# Mutations in a nanobody designed against the exonuclease VII small subunit

The target is the small subunit of exodeoxyribonuclease 7 from Desulfobacteraceae, part of a bacterial enzyme that degrades single-stranded DNA. The site is a largely helical surface that mixes small, aromatic and charged side chains.

Target sequence: MPRKKTFESTLMQLEEIVRELESGTLTLEESIKKFETGMACSKYCLQTLDKTEKKITLLMKDSQGDLVEEPFNHES

The binder is a 121-residue nanobody, numbered sequentially along its chain rather than by an antibody scheme.

Starting sequence: QVQLVESGGGLVQAGGSLRLSCAASGFTGDIFSMHWYRQAPGKEREWVAAIQADDGSTHYADSVKGRFTISRDNAKNTVYLQMNSLKPEDTAVYYCNVLAMPDDGPFDHYWGQGTQVTVSA

This is the structural model for those sequences.
């Protein structure tokens, strides 16, 4: 798993970037740089969440005996 | 911290070729994307090319498509810009830029100091 401090600090950075972009106070060049940085922060956070979700889903399938035929799983 | 060292600029005749290099030194964090930009005197800074670190996909400005190729060396923290069929309008200072997260800091843009490319008629 990614380290929680790095994920949390990146999420906080993304939140601050969004506030700055929404404030209307940035020059054009500042806005372009902030937007690019926000995209990188967002991509990192989403990739981290996706990896975590996949690990949790695998563990839940193992605890259910791997034979569940429910519609949202394709195990049957 | 990421530090960027550009090389390969110079004076060349129209129709000639140059290869720019950008070596990241002190790299300890994740690089998300690497870019080349250029700026001619009295003009707006212009994006030239990008390469994504995660899948290696490349993108180019229309003005350089088919003439310039961005690439990276997987064994080194180095990105290249191969410039072929150079034209006088390619004359500019070329900047390397990376978007990266160092171990002890936030995501940020890191810029090289630039390398001059001059294309004479």
């Amino acid at each position: 798993m990614p380290r929680k401090k790095t994920f949390e600090s990146t999420l906080m950075q993304l939140e601050e970037i969004v506030r700055e972009l929404e404030s209307g106070t940035l020059t054009l060049e500042e806005s372009i740089k902030k937007f690019e940085t926000g995209m990188a922060c967002s991509k990192y956070c989403l990739q981290t969440l996706d990896k975590t979700e996949k690990k949790i889903t695998l563990l839940m399938k193992d605890s259910q005996g791997d034979l569940v035929e429910e519609p949202f799983n394709h195990e049957s | 911290q990421v530090q960027l060292v550009e090389s390969g600029g110079g004076l060349v005749q129209a129709g000639g070729s140059l290869r720019l290099s950008c070596a990241a030194s002190g790299f300890t964090g994740d690089i998300f994307s690497m870019h080349w930009y250029r700026q001619a005197p009295g003009k707006e800074r212009e994006w030239v090319a990008a390469i994504q670190a995660d899948d290696g996909s490349t993108h180019y400005a229309d003005s350089v498509k088919g003439r310039f190729t961005i690439s990276r060396d997987n064994a080194k923290n180095t990105v290249y810009l191969q410039m072929n069929s150079l034209k006088p309008e390619d004359t500019a200072v070329y900047y390397c830029n990376v978007l990266a997260m160092p171990d002890d800091g936030p995501f940020d843009h890191y810029w090289g100091q630039g390398t001059q490319v001059t294309v004479s008629a």

All structures and binding effects are computed rather than measured, and may be mistaken. Each design mutates the template, meaning the best binder so far, and is compared with it. At the outset the binder's CDR3 loop lies against target Thr10, Ala40, Tyr44 and their neighbours, while CDR1 and CDR2 reach target Lys43.

Design 1. Mutating proline 106 to leucine, phenylalanine 107 to leucine and histidine 109 to methionine gives a design that ranks lower. In the template, these CDR3 residues respectively touch target Gln13, fill the space among Thr10, Ala40, Cys41 and Tyr44, and hydrogen-bond to the Lys33 backbone and Glu36. The variant cannot be placed reliably. Losing two rings and their contacts may be costly, but the effects cannot be separated.

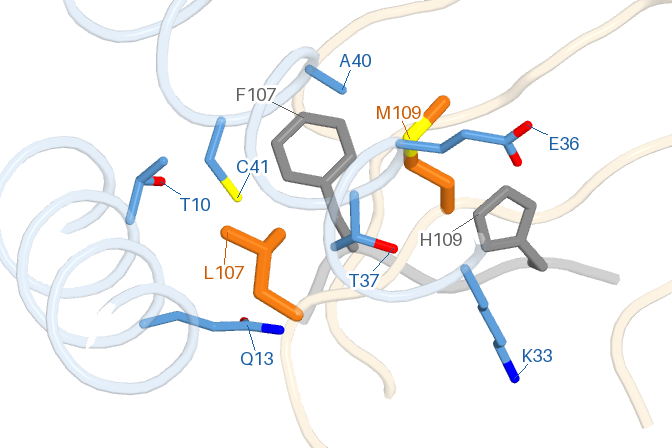
Phenylalanine 107 to leucine and histidine 109 to methionine near target Thr10, Lys33, Glu36 and Ala40, with old side chains gray, new ones orange and target residues blue. Throughout, dashed lines are the polar contacts of just the one model drawn; some don't hold up in repeat predictions, and the text doesn't count them.

Design 2. The combination of aspartate 30 to glycine, phenylalanine 32 to glutamate and histidine 109 to lysine is inferior by the score. Binder Asp30 only grazes target Tyr44, whereas Phe32 rests on target Ala40 and Lys43. No dependable pose emerges. Glutamate plausibly suits that nonpolar contact poorly, and lysine at 109 would bring a positive charge near target Lys33.

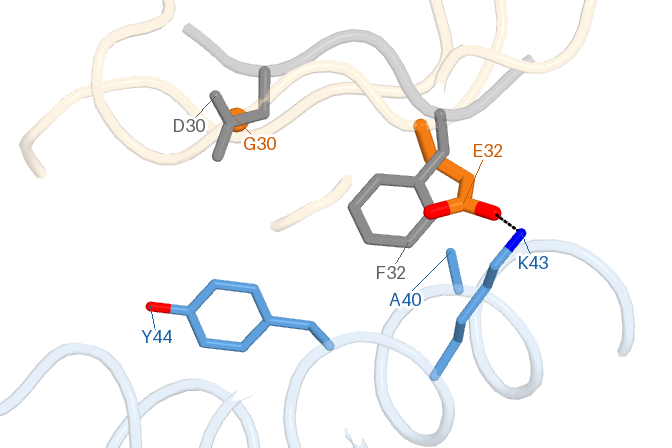
Phenylalanine 32 to glutamate and aspartate 30 to glycine beside target Ala40, Lys43 and Tyr44.

Design 3. Methionine 101 to phenylalanine is predicted to be harmful. The CDR3 methionine lies against target Thr6 and Tyr44, and the variant's position is uncertain. Both side chains are hydrophobic, so the space may suit a flexible chain better than a rigid ring.

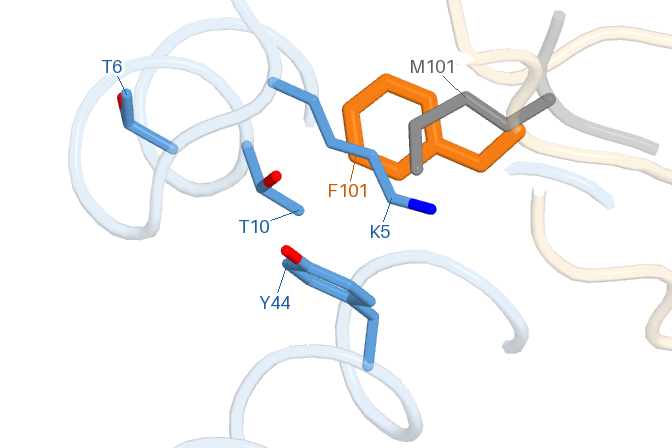
Methionine 101 to phenylalanine among target Lys5, Thr6, Thr10 and Tyr44.

Design 4. With phenylalanine 32 to tyrosine, aspartate 54 to threonine and phenylalanine 107 to threonine, the design ranks about level with the template. It gives up the charge that pairs binder Asp54 with target Lys43, along with the well-packed ring at 107, and has no reliable pose. The contacts do not explain the tie, and the template is retained.

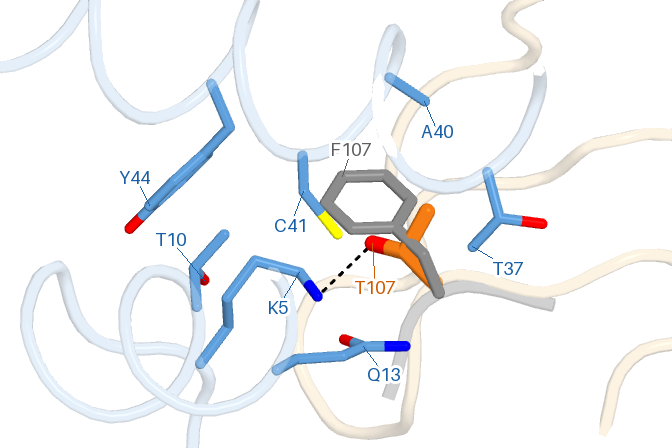
Phenylalanine 107 to threonine near target Thr10, Gln13, Ala40, Cys41 and Tyr44.

Design 5. Aspartate 54 to tryptophan is predicted to be harmless, though it brings no gain and is not kept. Tryptophan cannot form this CDR2 position's salt bridge to target Lys43, and its placement is unresolved. Together with design 4, this suggests that the salt bridge contributes little.

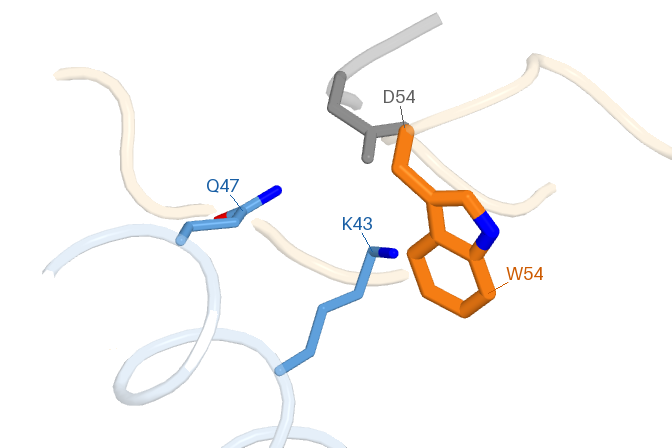
Aspartate 54 to tryptophan beside target Lys43 and Gln47.

Design 6. Glutamine 52 to tyrosine ranks higher and becomes the template. The CDR2 glutamine makes no lasting contact, but the longer tyrosine hydrogen-bonds to target Glu36. Binder His35 also gains a bond to Glu36, while His109 loses its own. In CDR3, Met101 moves from target Tyr44 to Ala40, and Asp103 forms a backbone-to-backbone bond with target Lys5. The benefit may come from this wider adjustment as much as from the new hydroxyl.

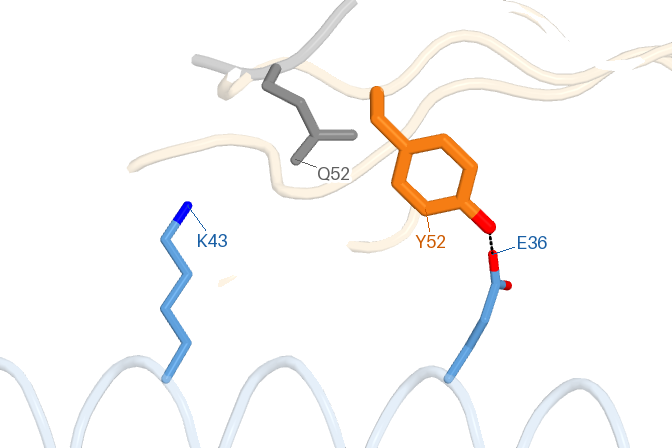
Glutamine 52 to tyrosine near target Glu36 and Lys43.

Design 7. Together, phenylalanine 32 to isoleucine, aspartate 103 to glycine and glycine 105 to serine are predicted to be very harmful. In the template, binder Phe32 covers target Met39, Ala40 and Lys43, Asp103 bonds to the Lys5 backbone, and Gly105 brushes Arg3 and Lys5. No trustworthy complex results. Isoleucine may cover less surface than the ring, and moving a glycine could reshape CDR3.

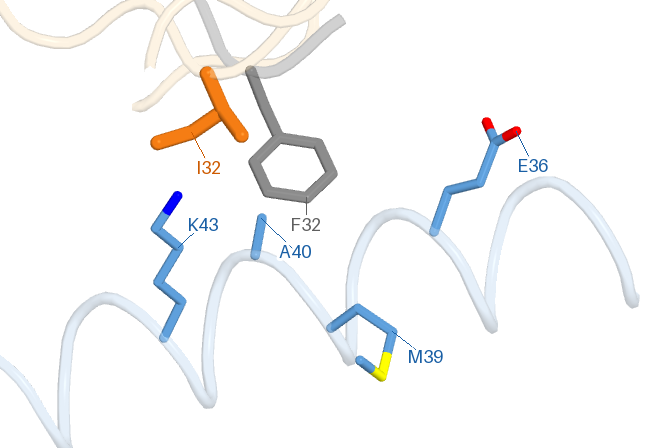
Phenylalanine 32 to isoleucine against target Glu36, Met39, Ala40 and Lys43.

Design 8. A design carrying phenylalanine 32 to tyrosine, tyrosine 52 to glutamine and histidine 109 to phenylalanine is equivalent by the score and is set aside. Binder Gln52 scarcely reaches target Glu36, and Phe109 stays against Lys33 and Glu36 without the bond to the Lys33 backbone. The salt bridge from binder Arg45 to target Glu29 also goes. New packing may compensate, since Tyr32 extends to target Glu36 and binder Asp30 meets target Tyr44.

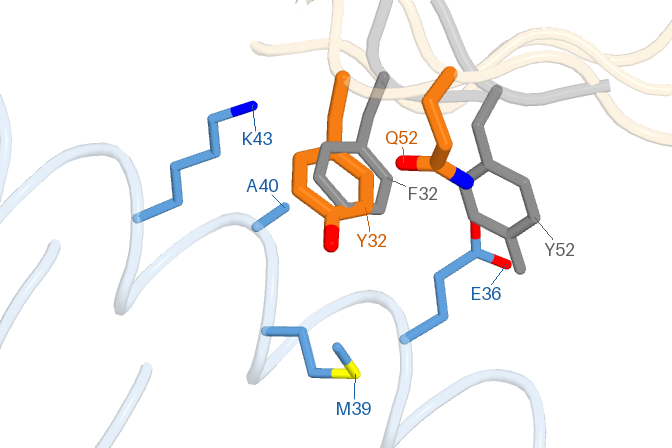
Phenylalanine 32 to tyrosine and tyrosine 52 to glutamine near target Glu36, Met39, Ala40 and Lys43.

Design 9. Histidine 109 to tyrosine leaves the ranking essentially unchanged, so the template stands. The new ring still lies on target Lys33 and Glu36, but exchanges a hydrogen bond to the Lys33 backbone for one to Glu36. Framework residues Tyr37 and Asn97 of the binder gain bonds to target Lys33, while binder His35 loses its bond to Glu36. These trades appear to cancel.

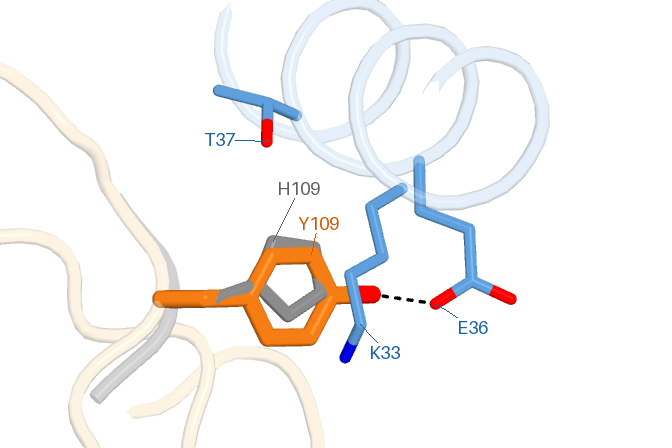
Histidine 109 to tyrosine beside target Lys33, Glu36 and Thr37.

Design 10. Changing leucine 99 to phenylalanine, aspartate 104 to glycine and aspartate 108 to glutamate produces a design that ranks far lower. Binder Leu99, in CDR3, sits against target Glu36, Thr37 and Ala40, while Asp104 touches target Pro2 and Asp108 skims Thr37. The variant lacks a credible pose. A larger residue crowding the helix at 99 is one possible cause.

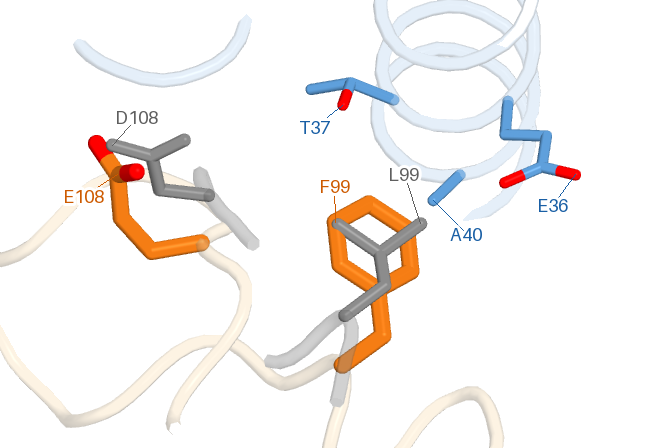
Leucine 99 to phenylalanine and aspartate 108 to glutamate near target Glu36, Thr37 and Ala40.

Design 11. Phenylalanine 32 to tyrosine, by itself, is inferior by the score. The ring keeps its contacts with target Met39, Ala40 and Lys43. However, binder His35 and Tyr52 both lose their hydrogen bonds to target Glu36, and only His109 gains one. In this template, the added hydroxyl may disturb the neighbouring polar contacts.

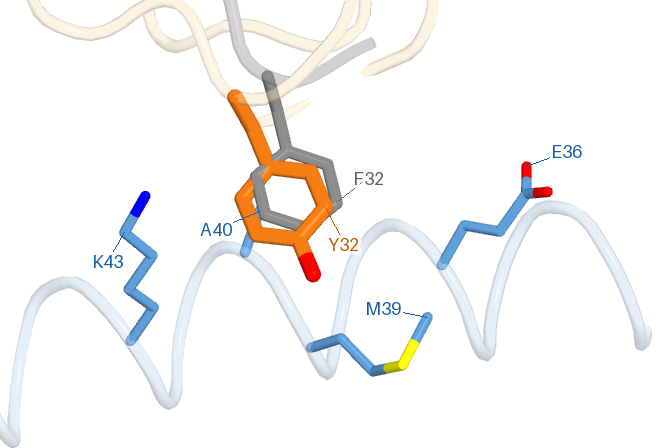
Phenylalanine 32 to tyrosine against target Glu36, Met39, Ala40 and Lys43.

Design 12. The set of tyrosine 52 to tryptophan, leucine 99 to tyrosine and aspartate 104 to phenylalanine is predicted to be strongly harmful. Larger aromatic groups replace the residues that bond to target Glu36, pack beside Thr37 and Ala40, and touch Pro2. The binder's placement becomes uncertain. Crowding at 99 would fit design 10, although both designs also alter position 104.

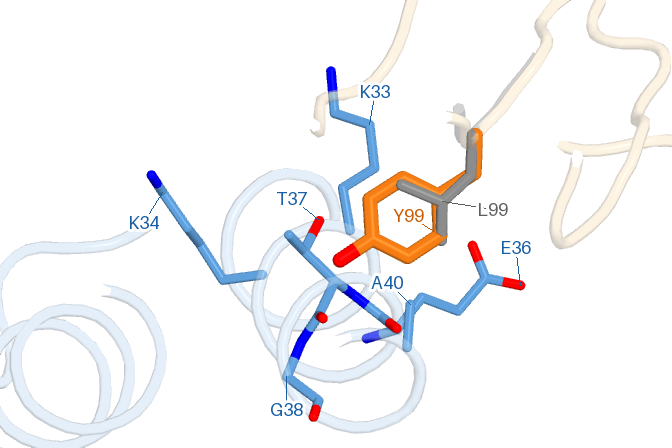
Leucine 99 to tyrosine near target Glu36, Thr37 and Ala40, with the variant laid onto the earlier design's pose.

Design 13. Mutation of leucine 99 to serine, methionine 101 to glutamate and proline 102 to aspartate ranks far below the template. Binder Leu99 and Met101 both cover target Ala40, and Pro102 lies at the edge of target Lys5. The variant yields no convincing arrangement. Polar and acidic groups probably substitute poorly for this hydrophobic cover, especially near the acidic target Glu36.

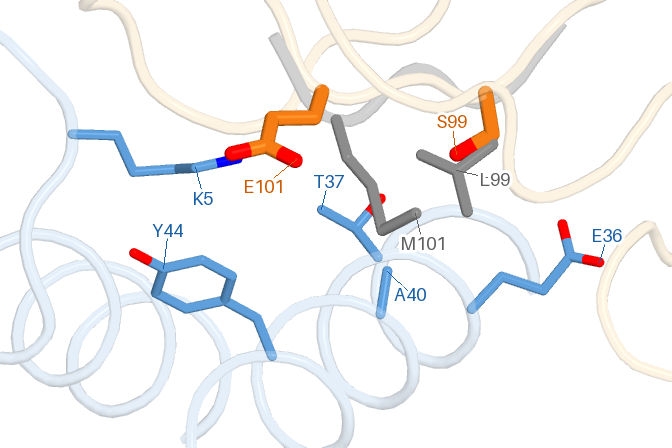
Leucine 99 to serine and methionine 101 to glutamate near target Glu36, Ala40 and Tyr44, with the variant laid onto the earlier design's pose.

Design 14. Aspartate 104 to tryptophan, proline 106 to leucine and phenylalanine 107 to tyrosine jointly rank lower. Binder Leu106 adds packing on target Ser9 and Gln13, and Tyr107 keeps most of the old ring's contacts. However, position 104 leaves target Pro2, position 107 leaves target Lys5, and binder Asp103 loses its backbone bond to Lys5. Release of the target's N-terminal segment may outweigh the added packing.

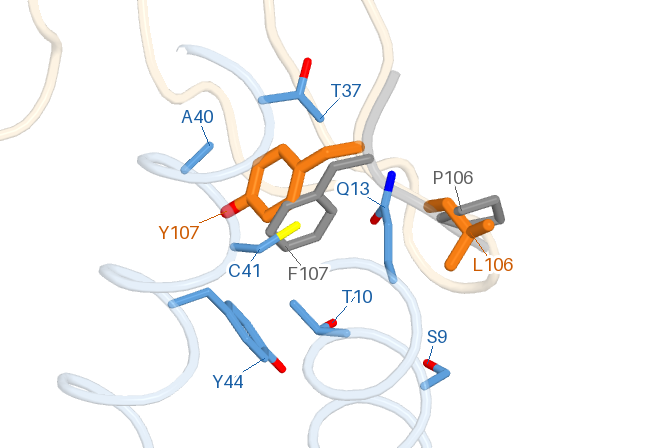
Phenylalanine 107 to tyrosine and proline 106 to leucine among target Ser9, Thr10, Gln13, Cys41 and Tyr44.

Design 15. Combining phenylalanine 32 to tyrosine, tyrosine 52 to phenylalanine and alanine 53 to glycine is superior by the score, and all three are carried forward. Binder Tyr32 adds target Glu36 to its packing, and Asp54 settles against target Lys43. Phe52 makes only a glancing contact with Glu36, so the hydrogen bond from 52 is evidently dispensable here. Position 53 has no steady contact before or after. Since Tyr32 alone ranks lower, the CDR2 changes may help accommodate it, or may supply the gain themselves.

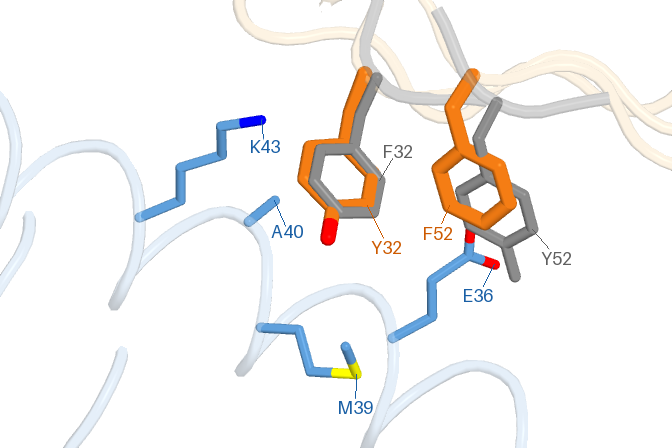
Phenylalanine 32 to tyrosine and tyrosine 52 to phenylalanine near target Glu36, Met39, Ala40 and Lys43.

Design 16. Aspartate 30 to asparagine, histidine 35 to arginine and histidine 109 to tyrosine are together predicted to be helpful, and form the new template. In CDR1, Arg35 turns a hydrogen bond with target Glu36 into a salt bridge, while position 30 stays clear of the target. Binder Tyr109 also bonds to Glu36, in place of the Lys33 backbone. The pose shifts, bringing binder Met101 onto target Thr6 and Tyr44, and Pro106 onto target Gln13. The links from binder Arg45 to target Glu29 and from binder Asp103 to target Lys5 are lost. Stronger pairing with Glu36 is a plausible source of the gain.

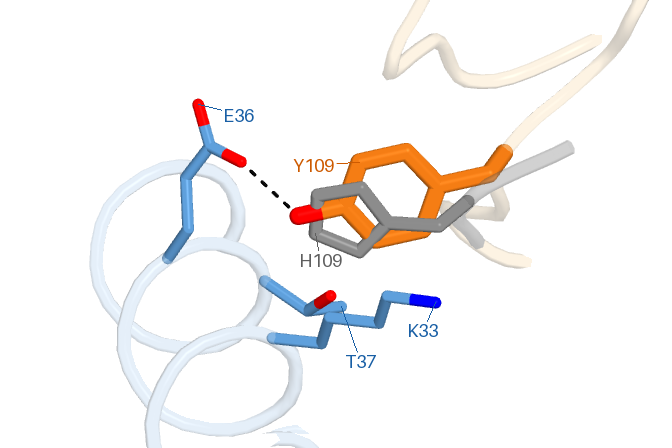
Histidine 109 to tyrosine beside target Lys33, Glu36 and Thr37.

Design 17. Arginine 35 to histidine is far inferior by the score and is not kept. The salt bridge to target Glu36 reverts to a hydrogen bond. Binder Leu99 loses target Ala40, and Met101 leaves Thr6 and Tyr44 for Ala40. The restored backbone bond to target Lys5 does not make up the difference. This reversal isolates Arg35 as important, probably because its length and positive charge suit Glu36 and help position CDR3.

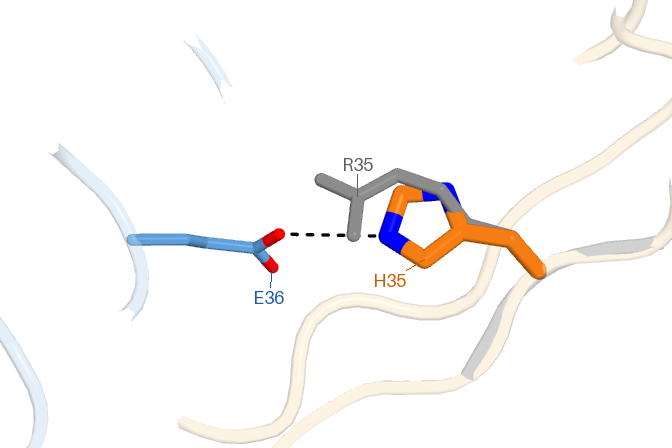
Arginine 35 to histidine at target Glu36, with the old binder laid onto the new pose.

Design 16 is the best overall and ranks far higher than the starting nanobody, although its predicted interface is only moderately confident. It differs from the start by Asn30, Tyr32, Arg35, Phe52, Gly53 and Tyr109.

Final sequence: QVQLVESGGGLVQAGGSLRLSCAASGFTGNIYSMRWYRQAPGKEREWVAAIFGDDGSTHYADSVKGRFTISRDNAKNTVYLQMNSLKPEDTAVYYCNVLAMPDDGPFDYYWGQGTQVTVSA

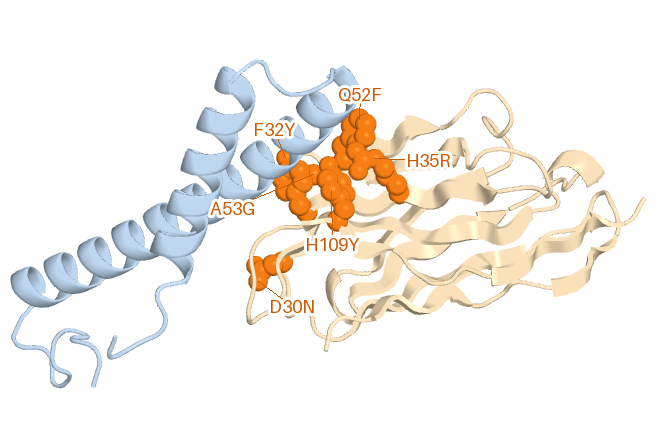
The final complex, with the target pale blue, the binder pale orange and the side chains that differ from the start shown as orange spheres.

The predictions favor a binder that surrounds target Glu36 with complementary groups. Arginine at binder position 35 has the clearest support, and Ser33 and Tyr109 add hydrogen bonds. Position 109 accepts more than one ring against target Lys33. Position 32 appears to need an aromatic group over target Met39, Ala40 and Lys43, with the value of tyrosine depending on its neighbours.

In CDR3, the predictions favor hydrophobic side chains: leucine at 99 against target Thr37 and Ala40, and flexible methionine at 101 against Thr6 and Tyr44. Pro106 rests on target Gln13, and Phe107 fills the space among Thr10, Ala40, Cys41 and Tyr44, although one design ties without it. The early salt bridges to target Lys43 and Glu29 seem expendable.

The modelled results argue against histidine at 35 in the final design and phenylalanine at 101. Less firmly, because these were tested only in combinations, they also argue against bulky or polar replacements at 99, acidic residues at 32 or 101, and isoleucine at 32.